Client: The target is a Fido domain-containing protein.

Target sequence: MSIHYLSGEEVLTVGSRACGFEVTVGERPQFEANVARPAASAFGEDAFPDLWTKGAALLHAFATTQTLVDGNKRTAWAAAWTFLIINAAAPMFPASELDGDYAEQLVLQIAAGELSVEQIAVRLRDMAPQG

Starting minibinder: PSEEDYKEVERLAREAEKLYVFPPVNGEPVTKDDLREMAALLDRAMKILGLEEMREGLKEFLKKVDKEDPVELGRKMVIDQAAQFIAYWQRRSR

Modelled complex:
């Protein structure tokens, strides 16, 4: 089974839905780099070896850079989870009540540069709805 | 929603997952009938959760099912629905 990566246009669609307004690119080169990040490889090996670290890399990239005119954090969160959902790592709907306060604090910690991609991946996996 | 409602919601979402185009569950291209079944499962989950605006959005995708390639439409449907639910998650929690 191959991994399905979001395109730049799909990230913008996802971000616009998450924000409730049309998001726009403010820094195109960095935006394209962010979109490409989950698929990054070095020395013949994926930089992010599993779906959770790939989703975390996407979240980290968009949360820590200001590539959109507005809506960077919301787009980062929504893009990461959409990626995980379309690859069947997480179900679309939860098995239990969502912890939105935890999610908000996590995004703020990420935006402040406090967590590595590996740490983010652990956090996302631990909060994911379970089947 | 009760704890049992959330379990039914997850069951419905997991069944819908088996039907959407990427990655194809059985290696066969998704059909328009598969999209209709997927949509029906998601609609039932949204009804339990009270997500009426999302149910209307799903109806808009179904109007396209006879007009567009099922593989491409299926990807658009799943991405849009996921993004809408994630937005709901964020707004409801704040």
């Amino acid at each position: 089974m191959s991994i399905h990566y979001l395109s730049g246009e799909e990230v913008l669609t996802v971000g616009s839905r998450a924000c409730g307004f049309e998001v726009t690119v403010g820094e195109r080169p960095q935006f394209e780099a962010n979109v490409a990040r989950p698929a990054a490889s070095a020395f013949g090996e994926d930089a992010f070896p599993d779906l959770w670290t790939k989703g975390a890399a996407l979240l980290h990239a968009f949360a820590t850079t200001q590539t959109l005119v507005d809506g960077n954090k919301r787009t980062a969160w929504a893009a990461a989870w959409t990626f995980l959902i379309i690859n069947a790592a997480a179900p679309m709907f939860p098995a239990s009540e969502l912890d939105g306060d935890y999610a908000e604090q996590l995004v703020l910690q990420i935006a402040a540069g406090e967590l590595s991609v590996e740490q983010i991946a652990v956090r996302l996996r631990d909060m994911a709805p379970q089947g | 929603p009760s704890e049992e409602d959330y379990k039914e919601v997850e069951r419905l979402a997991r069944e819908a997952e088996k039907l959407y185009v990427f990655p194809p569950v059985n290696g066969e291209p998704v059909t328009k009938d598969d999209l209709r079944e997927m949509a029906a499962l998601l609609d039932r989950a949204m009804k339990i959760l009270g997500l009426e605006e999302m149910r209307e959005g799903l109806k808009e995708f179904l109007k396209k099912v006879d007009k567009e390639d099922p593989v491409e439409l299926g990807r658009k449907m799943v991405i849009d629905q996921a993004a809408q639910f994630i937005a709901y998650w964020q707004r409801r929690s704040r």

Consultant: Every structure and outcome here is a computed prediction, with nothing measured in a lab.

Client: What does D80P+R94N do? Binder D80, in helix 4, forms a salt bridge with target R17, and R94, at the tail, pairs with target E104.

Consultant: This variant is a far poorer predicted binder than the start, which remains the baseline. Both salt bridges go, and the new residues only graze the target. Proline may also distort helix 4, though the edits' effects can't be separated.

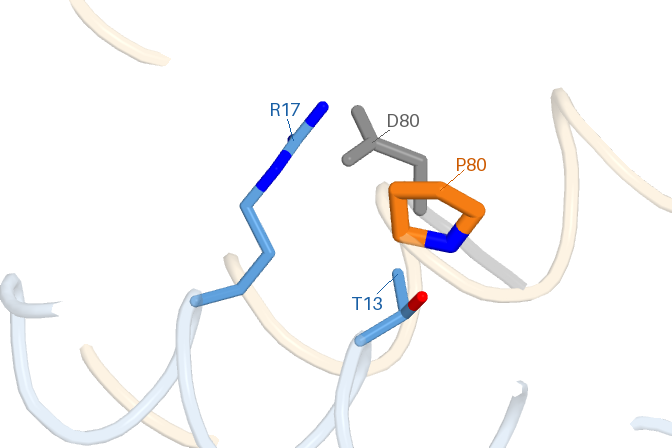
D80P beside target T13 and R17, with the old side chain gray, the new one orange and target residues blue. Dashes in these pictures mark polar contacts in a single prediction; the description keeps to bonds found in a majority of the models.

Client: And A13V+M46N? Both binder residues, in helices 1 and 2, rest against target F93.

Consultant: It outperforms the start by a wide margin in silico and becomes the baseline. V13 reaches target M92 as well as F93, while N46 has no lasting contact. Binder E17 now packs against M92 and hydrogen-bonds to its backbone. Valine's extra bulk plausibly fits this hydrophobic loop better, but either edit could be responsible.

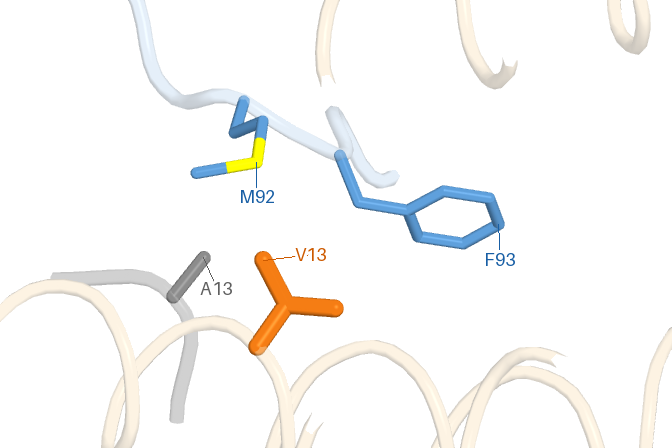
A13V with target M92 and F93.

Client: What about F22Y+R75Y+A82H? Binder F22 touches target H4 and I86, and A82 touches target I85. Binder R75 hydrogen-bonds to the target's Y5 backbone and pairs with its E10.

Consultant: The predicted effect is strongly negative. Y22 lies against target I86 and N87, and Y75 rests on target H4 without arginine's polar bonds. H82 touches target T82 and I85, while binder I86 loses target W81. A bulky histidine may be prying helix 4 away.

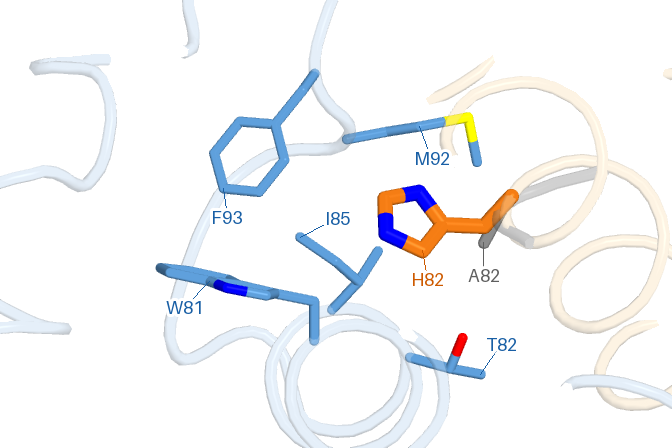
A82H among target W81, T82, I85, M92 and F93.

Client: How does V13I+E17W fare? In helix 1, V13 contacts target M92 and F93, and E17 holds M92 through packing and a bond to its backbone.

Consultant: It underperforms badly in silico. I13 keeps only M92, and W17 spreads over target I85, I86 and M92 without that bond. Binder L49 also loses F93. The larger side chains probably disturb the fit around the loop.

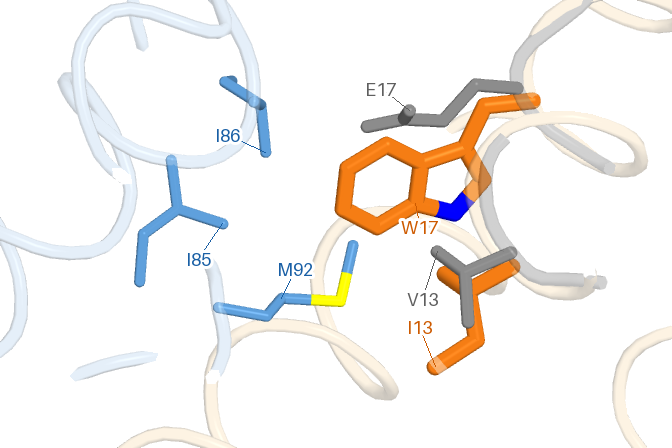
V13I+E17W with target I85, I86 and M92, the old binder overlaid on the new pose.

Client: Take Q84F+A87Y in helix 4. Q84 hydrogen-bonds to target R17, and A87 sits against target A18.

Consultant: That gives a poorer predicted binder. The rings touch the same partners, but the hydrogen bond is gone and binder Q90 loses target W77. This face may have little room for aromatics.

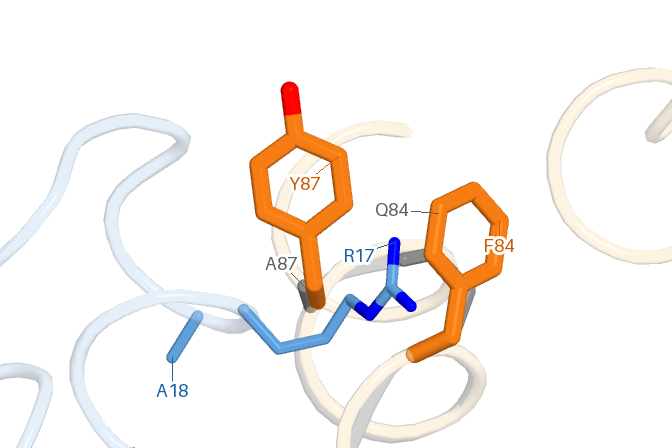
Q84F+A87Y with target R17 and A18.

Client: What happens with E10L+A82S? Binder E10 only brushes target F93 and A95, and A82 contacts target I85.

Consultant: The predicted effect is neutral, so the baseline stays. L10 rests on A95 and S82 keeps I85. Serine is presumably small enough to fit where alanine does.

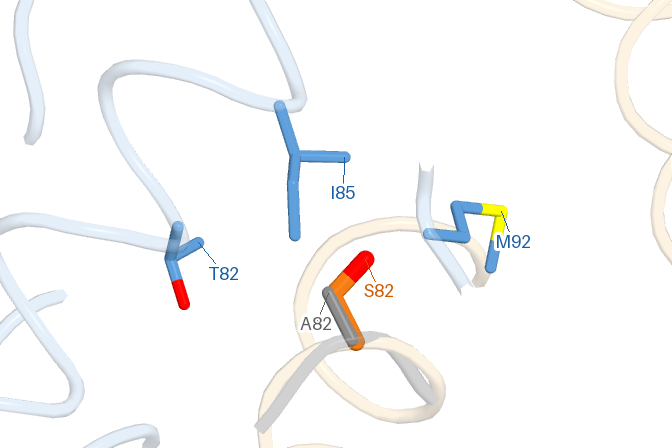
A82S with target T82, I85 and M92.

Client: And F85W+S93K, in helix 4? F85 packs against target M92 and F93, while S93 touches target G100 and hydrogen-bonds to its backbone.

Consultant: This variant underperforms in silico. K93 trades G100 for a salt bridge with target E104. W85 keeps F93 but loses M92, and neighboring loop contacts go too, suggesting that tryptophan is too large there.

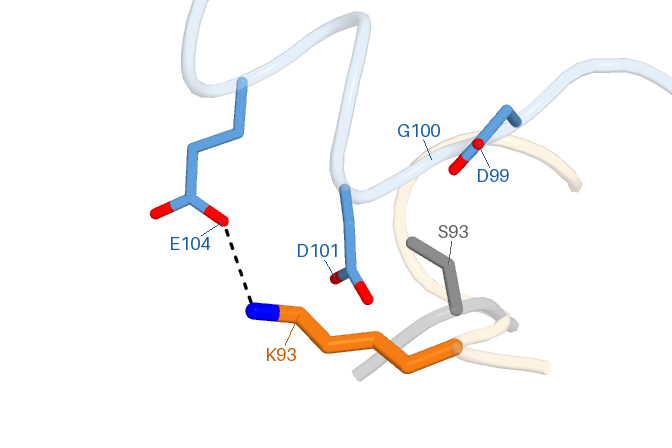
S93K near target D99, G100, D101 and E104.

Client: What of G57L+L62E+W89Q? G57 and L62, in helix 3, have no stable target contact, and W89, in helix 4, lies on target F93 and P94.

Consultant: It is a better predicted binder and takes over as the baseline. Q89 keeps F93 and hydrogen-bonds to the P94 backbone, and binder E10 gains a bond to the target's A95 backbone. L57 reaches target R17, while E62 stays off the interface. Satisfying the loop's exposed backbone may explain the gain, though no edit is isolated.

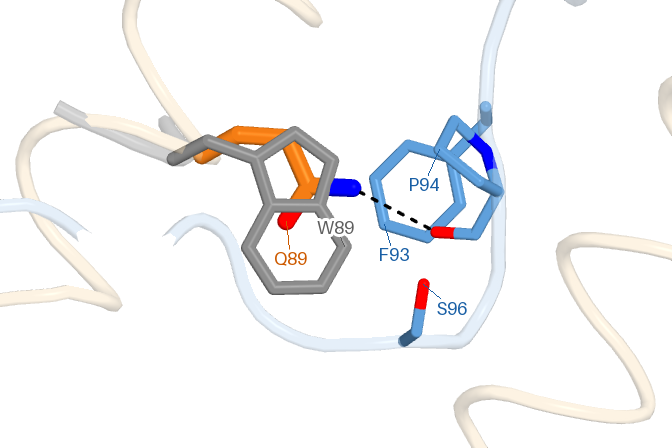
W89Q with target F93, P94 and S96.

Client: How about P24R+T31S? Neither P24, in helix 1, nor T31, in a binder loop, steadily touches the target.

Consultant: The predicted effect is positive, making this the baseline. R24 hydrogen-bonds to target H4 through its own backbone, and binder V21 and V25 pick up target I86 and N87. S31 remains clear of the target. Removing proline frees a backbone NH and may let helix 1 settle closer, which could matter more than arginine's charge.

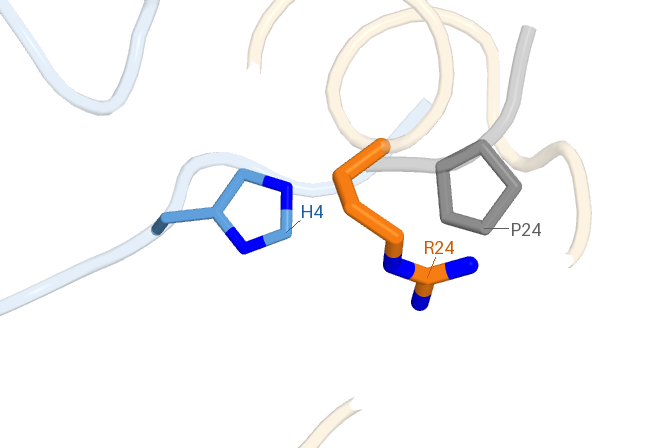
P24R beside target H4.

Client: What does E17I+N26Y do in helix 1? E17 packs on target M92 and bonds to its backbone, and N26 grazes target M1.

Consultant: It is a much poorer predicted binder. Y26 bonds to the target's I85 backbone and touches its A88, but I17 has no stable contact, and binder Y6 and E10 both lose target A95. Like tryptophan, isoleucine cannot reproduce glutamate's hydrogen bond, which may anchor the loop.

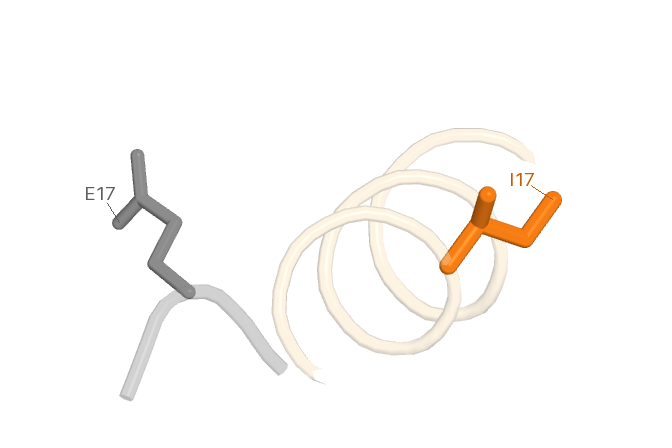
E17I, with the old binder overlaid on the new pose and no target residue near enough to draw.

Client: And R75S+A83L, in helix 4? R75 bonds to the target's Y5 backbone and E10, and A83 nestles against target V14 and R17.

Consultant: The predicted effect is severely negative. No reliable pose emerges, so there are no new contacts to interpret. Leucine might overfill alanine's space while serine leaves arginine's polar partners unmet.

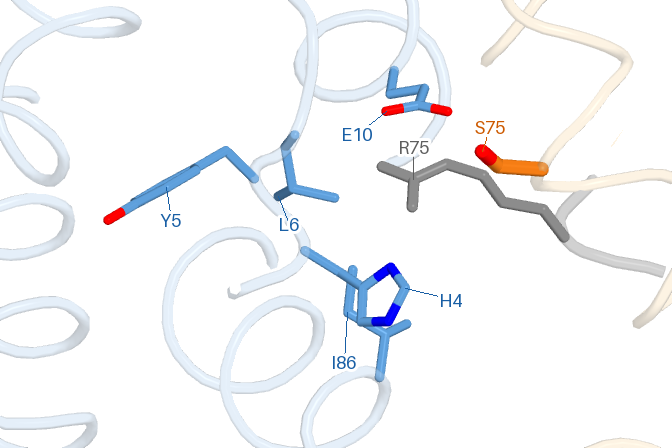
R75S with target H4, Y5, L6, E10 and I86, the variant overlaid on the earlier design's pose.

Client: What about R75Y+Q89V? R75 has those same bonds, and Q89 touches target F93 and bonds to the P94 backbone.

Consultant: This underperforms heavily in silico. The binder shifts, neither new residue keeps a stable contact, and helix 1 loses contacts along the target's F93 to A95 stretch. Removing polar anchors from both ends of helix 4 may be too much.

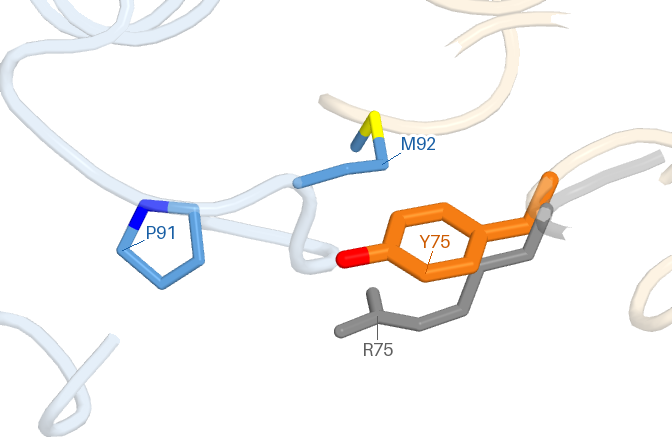
R75Y with target P91 and M92, the old binder overlaid on the new pose.

Client: How does R24Y+D80S compare? R24's backbone bonds to target H4, and D80 packs and forms a salt bridge with target R17.

Consultant: It is about level with the baseline in silico. Y24 touches and hydrogen-bonds to H4, while S80 only skims target T13 and R17. The salt bridge therefore looks dispensable here, so the D80P+R94N loss may owe more to proline or to R94N.

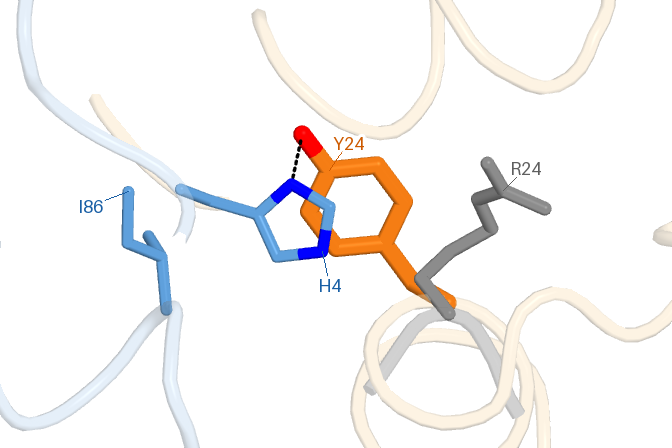
R24Y with target H4 and I86.

Client: And V78I+Y88F, in helix 4? V78 lightly touches target I86 and M92, and Y88 lies against target F93.

Consultant: Predicted binding is essentially unchanged. I78 packs on M92 and F88 keeps F93, suggesting that the ring serves without its hydroxyl.

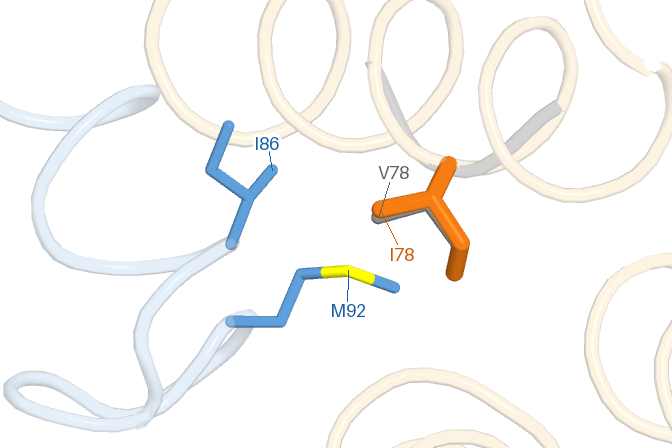
V78I with target I86 and M92.

Client: What happens with R75V+I79Q? R75 bonds to the target's Y5 backbone and E10, and I79, a turn along, packs against target L6, E10 and T82.

Consultant: The predicted effect is neutral. V75 rests on target H4, while Q79 hydrogen-bonds to target H4 and E10 and keeps T82. Glutamine may take over arginine's polar role, compensation that the earlier R75 variants lack. Their companion edits could also explain their losses.

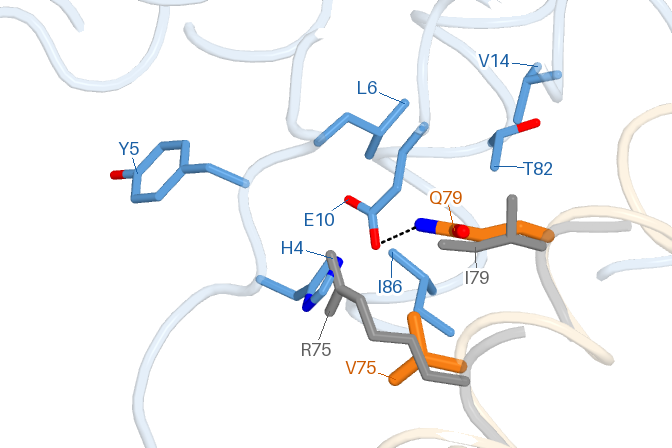
R75V+I79Q among target H4, Y5, L6, E10, V14, T82 and I86.

Client: What of E10K+A83D+F85M? Binder E10 touches target P94 and A95 and bonds to the A95 backbone. A83 contacts target V14 and R17, and F85 contacts target M92 and F93.

Consultant: It is a poorer predicted binder. K10 swaps its contacts for a salt bridge with target E97, D83 keeps its neighbors without a salt bridge to R17, and M85 loses M92. A charge against hydrophobic V14 may be costly, as may thinner packing on the loop.

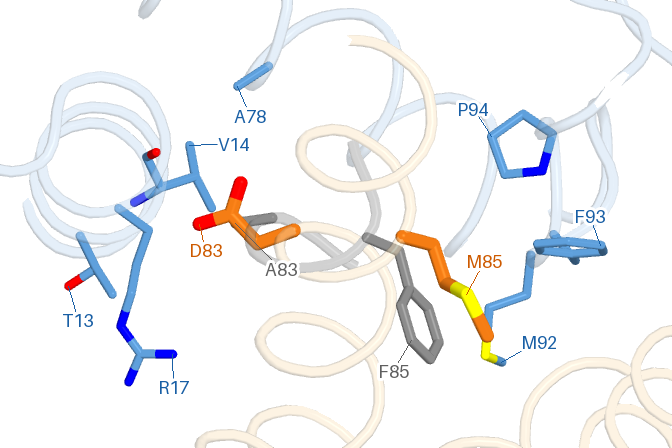
A83D+F85M with target T13, V14, R17, A78, M92, F93 and P94.

Client: And I79V+F85H? I79 packs on target L6, E10 and T82, and F85 on target M92 and F93.

Consultant: This variant matches the baseline in silico without displacing it. V79 loses only L6, and H85 keeps both partners. A ring near phenylalanine's size seems to reach M92 where tryptophan and methionine do not.

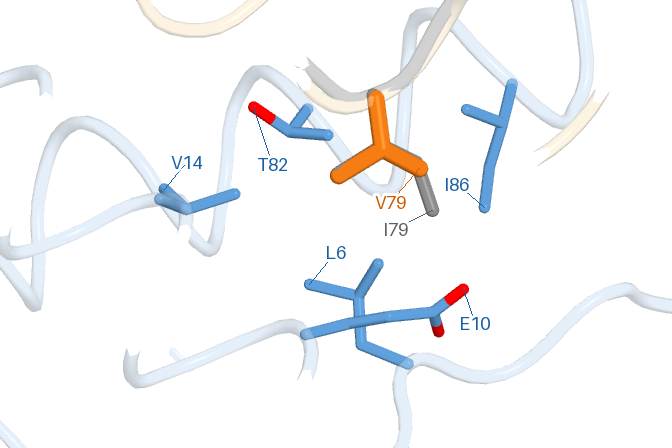
I79V with target L6, E10, V14, T82 and I86.

Client: Which design comes out best overall?

Consultant: The one carrying A13V+M46N, G57L+L62E+W89Q and P24R+T31S. It is a far better predicted binder than the start, with a confidently modelled interface.

Final sequence: PSEEDYKEVERLVREAEKLYVFPRVNGEPVSKDDLREMAALLDRANKILGLEEMRELLKEFEKKVDKEDPVELGRKMVIDQAAQFIAYQQRRSR

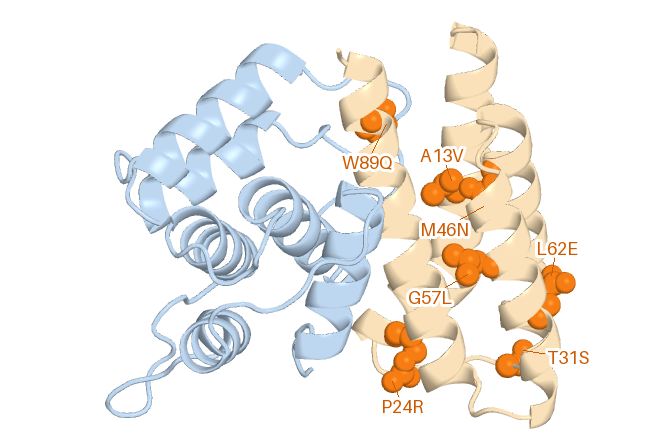
The final complex, with the target pale blue, the binder pale orange and side chains that differ from the start as orange spheres.

Client: So what does this target want from a binder?

Consultant: The predictions favor a snug hydrophobic seat for target M92 and F93, built from binder V9, V13, L49, a modest ring at 85 and an aromatic at 88. They also favor polar side chains bonding to that loop's backbone, notably E17 and Q89, with E10 looking less essential.

Along helix 4, they favor small residues at binder 82, 83 and 87, facing target I85, V14 and A18, with binder I86 packed against target A78 and W81. Target E10 appears to need a polar partner, either R75 or Q79, and binder 24 does well with a non-proline residue that can bond to target H4.

Avoid proline at 80, hydrophobic replacements for E17, tryptophan at 85, and bulk or charge at the small positions. New salt bridges are no guarantee of a predicted gain. Since every variant combines edits, these preferences remain inferences.